Designing a nanobody against the ribonuclease VapC

The target is VapC, a bacterial ribonuclease, and the sequence used here may be one domain of it. The site is a mostly helical surface with short adjoining loops.

Target sequence: MSEGFVADSSVGVAWAVPAQASAAADELLDRMAAGTPLVVPALWPFEVANSLLVLLRRKKLLAAERDRAIAALARLPLVVDDDGPRLALGTISELAAEHGLSVYDATYLELAVRRKLPLASRDEALRKAAQRCHVKLLL

Starting nanobody: QVQLAESGGGLVQPGGSLRLSCSASGGISDPALAGWYRQAPGKQRELVASILDVGRVVTNYADSVKGRFTISRDNVEKRVYLEMNNLKPEDTAVYYCNAKENGRQYWGQGTQVTVSS

The two are predicted to dock like this:
């Protein structure tokens, strides 16, 4: 089967929050249903949980909707990469500085580069950095 | 220990129908991704249908079974079904239930489906 893809928290929100759904993000769920692994850094659950909380605080998400989104995201069949903390003060920090990214965004870029996996993200800065690093974008 | 159990296989004439069922016991909590694979003699095991349930349901089907097979999930009974209609001789195979959780795959023992006059 295919080797997988990396997705950031913006894609997780698109899957879990109906108001944020898109055909491009749904296609990735189709790939997952077909057996394609979703590879994420250990940071990913924290980032997607924070994104939902921000939406709640900005009144763009009701409390019941957040509860359902959390439940949905908790079910995703993740393949978790654990190397991020080891690389955070080295390669990830260097990549962040080079591309003007947060260390959090650079974690996703570094994972995609290291594992030679395509990246899915709705974040324009991360998408542009991926292109500069020759990482294939799925969205 | 996780165990998947298939039922519903058998012998059926071309054009007939069967319903396969898969249940889980031991340790597997409620996997979001489950599916049916099949393997005919001398062929590689192939995905037939899968269901991903992450607050909404996404299904995937092999081209050879689209329109004839339907995968579904019963959230109350924690079972996965494969409804097979308009069966053809080329559907003859051992059918396996599969679930993926936490980077691991789990397989059932398989159930034989034979489509023959």
């Amino acid at each position: 089967m295919s080797e997988g893809f990396v997705a950031d928290s913006s894609v997780g929100v698109a899957w879990a929050v109906p108001a944020q759904a898109s055909a491009a993000a749904d296609e990735l769920l189709d790939r997952m249903a077909a057996g394609t692994p979703l590879v994420v850094p250990a940071l990913w659950p924290f980032e997607v949980a924070n994104s939902l909380l921000v939406l709640l605080r900005r009144k763009k998400l009701l409390a019941a909707e957040r509860d359902r989104a959390i439940a949905a995201l908790a079910r995703l069949p993740l393949v978790v990469d654990d190397d991020g903390p080891r690389l955070a003060l080295g390669t990830i920090s260097e990549l962040a500085a080079e591309h003007g990214l947060s260390v959090y965004d650079a974690t996703y870029l570094e994972l995609a580069v290291r594992r030679k996996l395509p990246l899915a993200s709705r974040d324009e800065a991360l998408r542009k950095a991926a292109q500069r690093c020759h990482v294939k974008l799925l969205l | 220990q996780v165990q998947l159990a298939e039922s519903g296989g058998g012998l059926v004439q071309p054009g007939g129908s069967l319903r396969l069922s898969c249940s889980a016991s031991g340790g597997i909590s409620d996997p979001a991704l489950a599916g049916w694979y099949r393997q005919a003699p001398g062929k590689q095991r192939e995905l037939v249908a899968s269901i991903l349930d992450v607050g909404r349901v996404v299904t995937n089907y092999a081209d050879s079974v689209k329109g004839r097979f339907t995968i579904s999930r019963d959230n109350v009974e924690k079972r996965v079904y494969l409804e097979m209609n308009n069966l053809k001789p080329e559907d003859t195979a051992v059918y396996y239930c599969n679930a993926k959780e936490n980077g691991r795959q789990y397989w059932g023992q398989g159930t034989q489906v034979t489509v023959s006059s």

All structures and outcomes here are computed, so they reflect a model's judgment of the interface and not measured binding. Residues are numbered sequentially along each chain, without an antibody numbering scheme.

At the start, the binder's CDR1 loop meets target Ala33, Arg75 and Pro77, its CDR2 loop lies across target Leu29, and its framework touches target Ala33 and Ala34. Each mutant is made from, and compared with, the working design, meaning the best one so far.

What does D53Q+R56M do in CDR2? Predicted affinity decreases, and the starting design stays. Binder Asp53 makes a backbone hydrogen bond to target Arg75, which Gln53 only grazes. Met56 still lies against target Asp26 and Leu29, but lacks the arginine's salt bridge to Asp26 and hydrogen bond to the Trp15 backbone. Lost polar contacts at either position could be responsible.

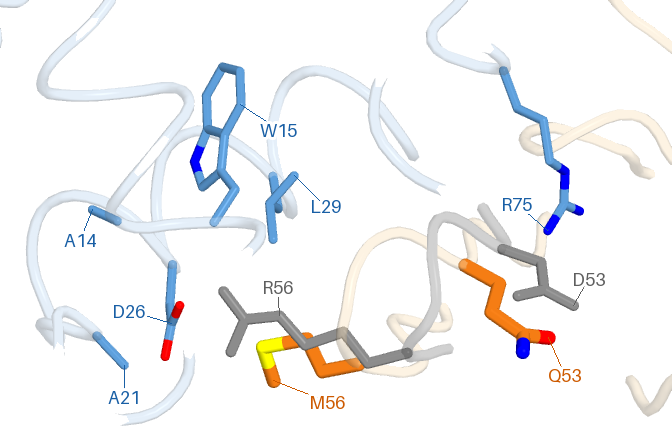
D53Q+R56M, with old side chains in gray, new ones in orange, and target residues including Trp15, Asp26, Leu29 and Arg75 in blue. Each close-up shows one of several predicted models, with close polar atoms joined by dashes; the description keeps to bonds found in a majority of the models.

How does L33S fare in CDR1? It lowers predicted affinity and is dropped. Binder Leu33 rests on target Ala33 and Pro77, whereas serine reaches only Pro77. Binder Leu52 picks up target Met32, but a small polar side chain probably leaves this nonpolar patch poorly covered.

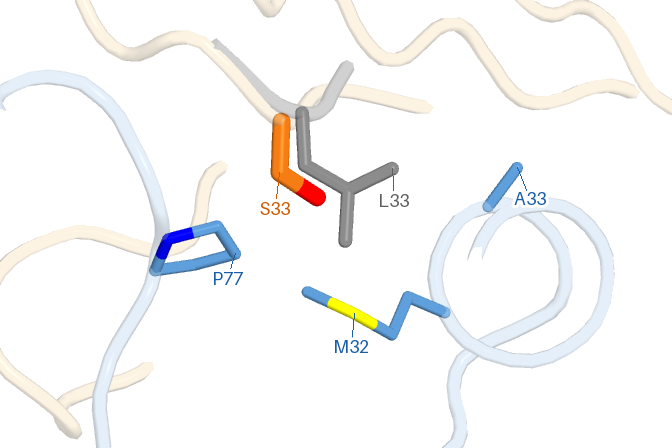
L33S beside target Met32, Ala33 and Pro77.

What happens with R56Q? Predicted affinity is essentially unchanged, so the binder keeps Arg56. Glutamine stays against target Leu29, trades the salt bridge with Asp26 for a hydrogen bond, and gives up the bond to the Trp15 backbone. A positive charge appears dispensable here.

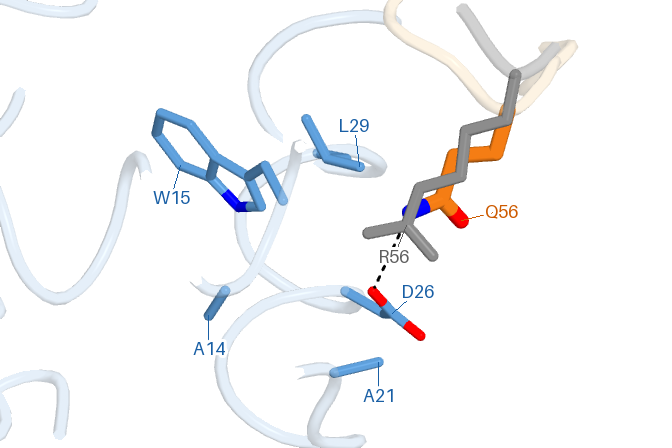
R56Q near target Trp15, Asp26 and Leu29.

What about V58I+K100G, in CDR2 and CDR3? Predicted affinity falls, and neither swap is kept. Binder Ile58 touches target Leu29 and Asp30 just as valine does, while Gly100 loses the lysine's faint contact with target Gly35. These small differences do not explain the result.

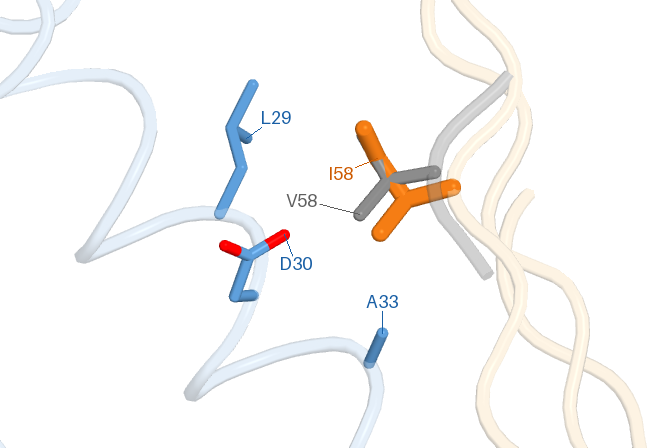
V58I beside target Leu29, Asp30 and Ala33.

How does G55F+V58I fare in CDR2? Predicted affinity increases, and this mutant becomes the working design. Binder Gly55 hardly reaches target Ala72, but phenylalanine settles among target Trp15, Ala16, Leu29, Ala72, Leu73 and Leu76. Binder Ile58 now meets target Leu29 and Ala33, and binder Arg56 loses its bond to the target Trp15 backbone. Filling a hydrophobic pocket is a plausible source of the gain, though this mutant cannot separate the swaps.

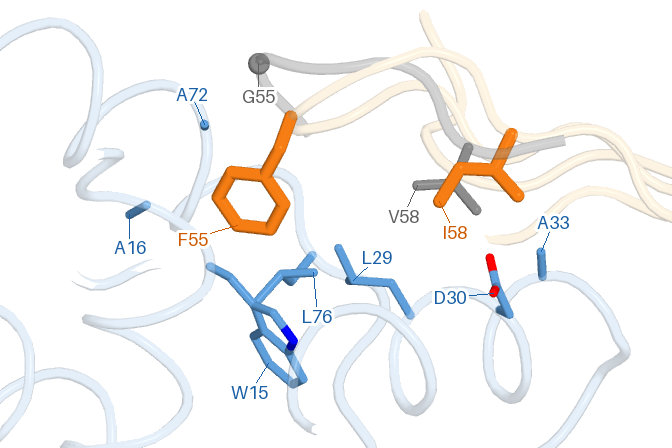
G55F+V58I with target Trp15, Ala16, Leu29, Ala33, Ala72 and Leu76.

What does L33Y do? It raises predicted affinity and is carried forward. Tyrosine keeps the contacts with target Ala33 and Pro77 and extends to Gly35. Binder Leu52 also gains target Met32, and binder Lys100 forms a hydrogen bond to the target Gly35 backbone. The broad ring seems to cover these small residues better than leucine does.

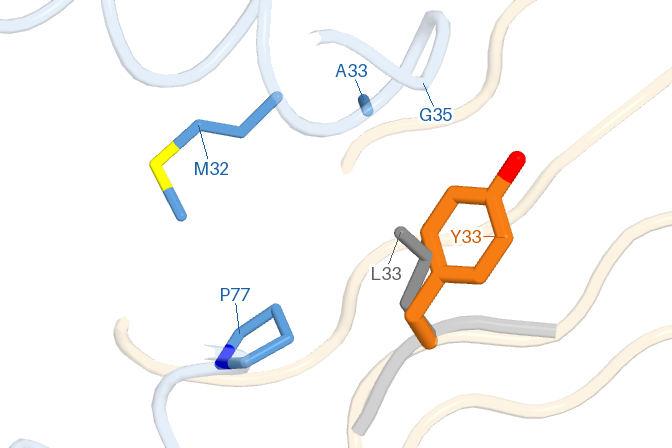
L33Y beside target Met32, Ala33, Gly35 and Pro77.

What follows from F55L? Predicted affinity decreases, so the binder retains Phe55. Leucine still meets target Trp15, Ala16 and Ala72 but loses Leu29, Leu73 and Leu76. A new contact between binder Val54 and target Arg75 does not make up the difference. Leucine is hydrophobic but apparently too small to span the pocket.

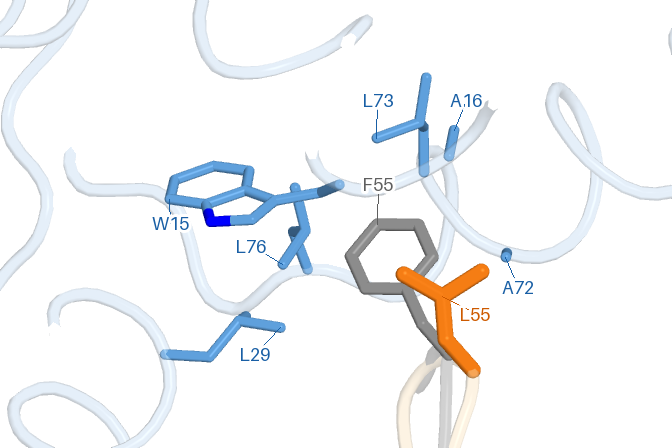
F55L among target Trp15, Ala16, Leu29, Ala72, Leu73 and Leu76.

And V54L+K100L? Predicted affinity drops sharply, and both swaps are discarded. Binder Leu54 adds target Arg75 to the valine's contacts with Ala72 and Leu76. Binder Leu100 stays on target Pro77 but cannot make the lysine's hydrogen bond to Gly35, while binder Arg56 gains one to the target Asp26 backbone. The lost bond or crowding at position 54 may contribute, but the contacts do not account for so large a fall.

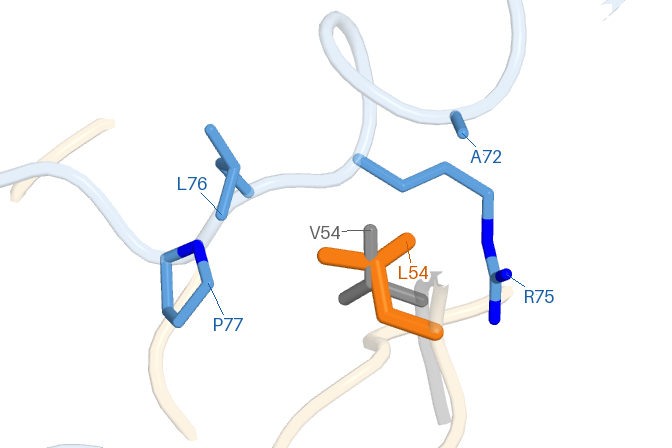
V54L near target Ala72, Arg75, Leu76 and Pro77.

What comes of P31A+F55Y? Predicted affinity decreases, and the working design stands. Binder residue 31, in CDR1, only brushes target Arg75 either way. Tyr55 keeps part of the pocket but loses target Leu73 and Leu76, and binder Tyr33 and Lys100 both let go of target Gly35. The added hydroxyl may suit a nonpolar pocket poorly, although removing the proline could also alter CDR1.

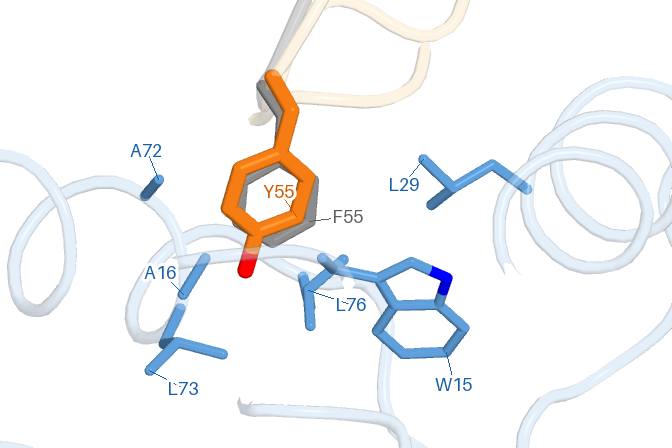
F55Y among target Trp15, Ala16, Leu29, Ala72, Leu73 and Leu76.

What does F55G do? It brings a large decrease in predicted affinity and is not kept. The ring's packing gives way to a glancing touch on target Ala72, and binder Tyr33, Val54 and Lys100 lose contacts with target Gly35, Ala72 and Pro77, respectively. Because binder Ile58 remains, this mutant isolates Phe55 and supports crediting it with the earlier gain.

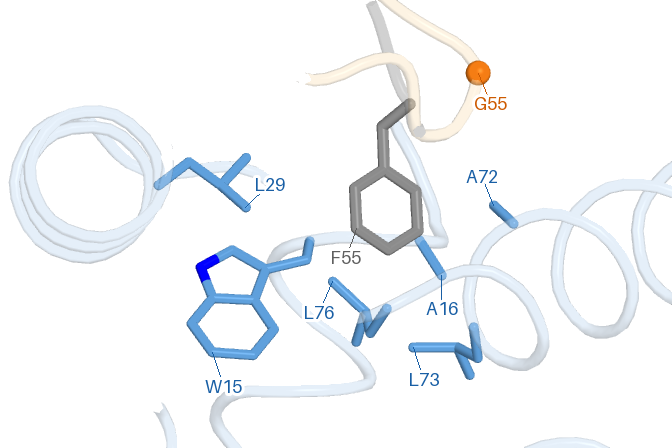
F55G with target Trp15, Ala16, Leu29, Ala72, Leu73 and Leu76.

How about L52Y+R56K in CDR2? Predicted affinity falls steeply, and the pair is dropped. Binder Tyr52 meets target Met32, Ala33 and Pro77, as leucine does. Binder Arg56 is only loosely engaged by now, whereas Lys56 lies on target Leu29 and forms a salt bridge with target Asp30. Binder Asp53 gains a salt bridge to target Arg75, but binder Val54 loses target Leu76. The bulkier tyrosine may displace the loop, though neither swap is tested alone.

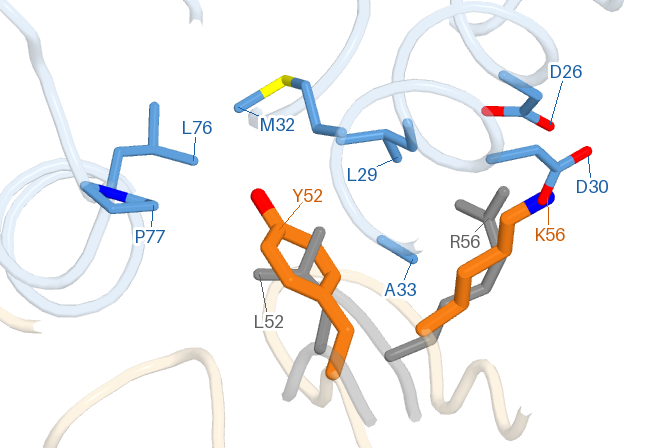
L52Y+R56K near target Leu29, Asp30, Met32, Ala33 and Pro77.

What happens with Y33N? Predicted affinity goes down, so the binder keeps Tyr33. Asparagine holds target Pro77 but loses Ala33 and Gly35, and binder Lys100 slips off Pro77. As with serine, a short polar side chain seems to cover too little of this patch.

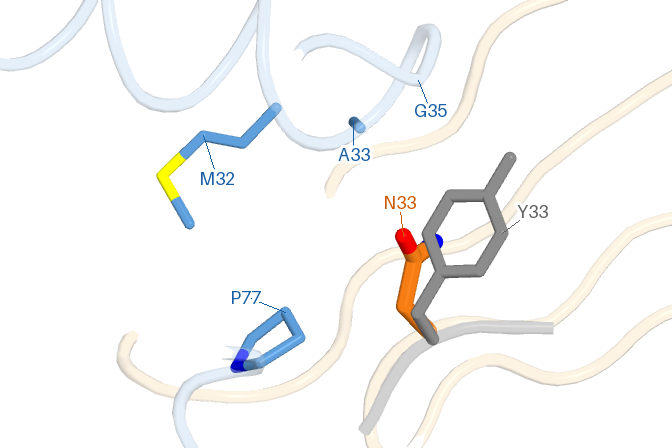
Y33N beside target Met32, Ala33, Gly35 and Pro77.

How does K100Y fare in CDR3? Predicted affinity increases, and the swap joins the working design. Lysine touches target Pro77 and bonds to the Gly35 backbone. Tyrosine lies against both Leu76 and Pro77 and bonds to the backbone of target Leu78 instead. Binder Asn60 gains target Ala33, while binder Tyr33 loses Gly35. Tyrosine probably suits this target loop by offering a ring to its nonpolar side chains and a hydroxyl to its backbone.

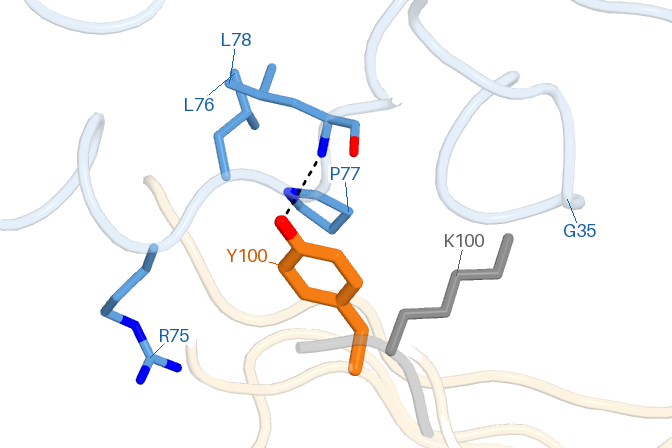
K100Y near target Gly35, Leu76, Pro77 and Leu78.

What about F55I+Y100F? The pair lowers predicted affinity and is set aside. Binder Ile55 keeps target Trp15, Ala16 and Leu29 but loses Ala72, Leu73 and Leu76. Binder Phe100 holds only target Pro77, giving up Leu76 and the bond to Leu78. Elsewhere, binder Asp53 gains a salt bridge to target Arg75, and binder Val54 loses Ala72. Both swaps shed contacts, so their shares of the loss are unknown.

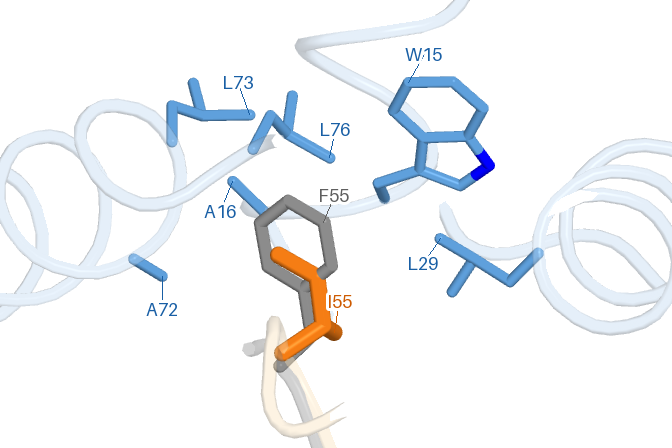
F55I among target Trp15, Ala16, Leu29, Ala72, Leu73 and Leu76.

What does F55M do? Predicted affinity decreases, and Phe55 stays. Methionine reaches target Trp15, Leu29 and Ala72 but misses Ala16, Leu73 and Leu76. A slender, flexible chain presumably fills the pocket less fully than a flat ring.

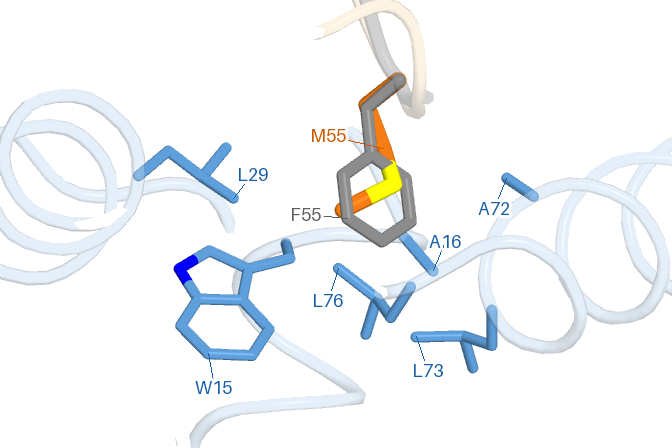
F55M with target Trp15, Ala16, Leu29, Ala72, Leu73 and Leu76.

What comes of F55T? Predicted affinity decreases greatly, and the swap is rejected. Of the pocket contacts, threonine keeps only target Ala16, adding nearby Pro18. Target Arg75 loses its salt bridge with binder Asp30 and its hydrogen bond with binder Asp53. New contacts appear, including a backbone hydrogen bond between binder Asn102 and target Ala74, which suggests that the interface shifts around this small polar residue.

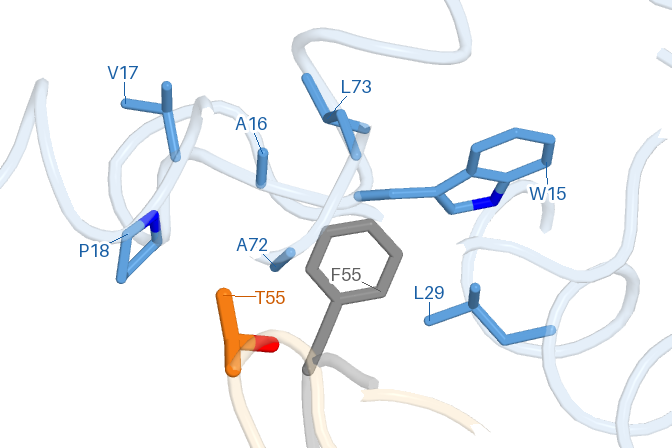
F55T near target Trp15, Ala16, Pro18, Leu29 and Ala72.

The best design overall carries L33Y+G55F+V58I+K100Y. Its predicted affinity is far higher than that of the start, and its interface is modelled with confidence.

Final nanobody: QVQLAESGGGLVQPGGSLRLSCSASGGISDPAYAGWYRQAPGKQRELVASILDVFRVITNYADSVKGRFTISRDNVEKRVYLEMNNLKPEDTAVYYCNAYENGRQYWGQGTQVTVSS

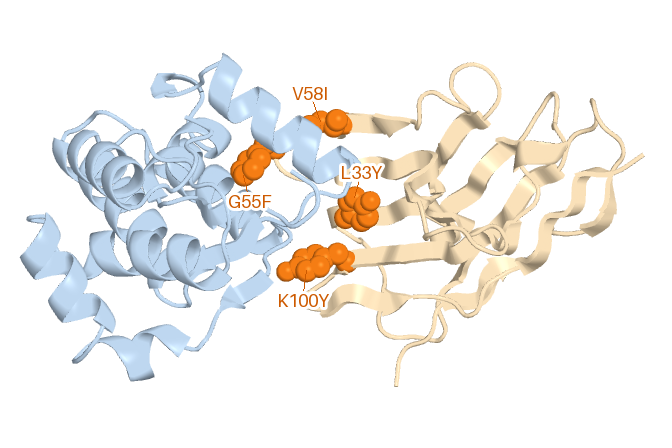
The whole final complex, with the target in pale blue, the binder in pale orange, and side chains that differ from the start as orange spheres.

What does this target want from a binder? The predictions favor phenylalanine at binder position 55, filling the pocket of target Trp15, Ala16, Leu29, Ala72, Leu73 and Leu76. They also favor tyrosine at 33, over target Ala33, and tyrosine at 100, against target Leu76 and Pro77 with a hydrogen bond to the Leu78 backbone. Around these, binder Leu52, Val54 and Ile58 supply nonpolar packing, though Ile58 has no demonstrated benefit of its own. Binder Asp30 and Asp53 hold target Arg75, and binder Ser50 bonds to the target Ala33 backbone. Position 56 accepts arginine or glutamine, at least in the starting design.

The predictions disfavor smaller or nonaromatic side chains at binder position 55, especially glycine and threonine, and short polar ones at 33. Tyrosine at 55, larger residues at 52 or 54, and side chains unable to hydrogen bond at 100 also warrant caution, although each appears only alongside another swap.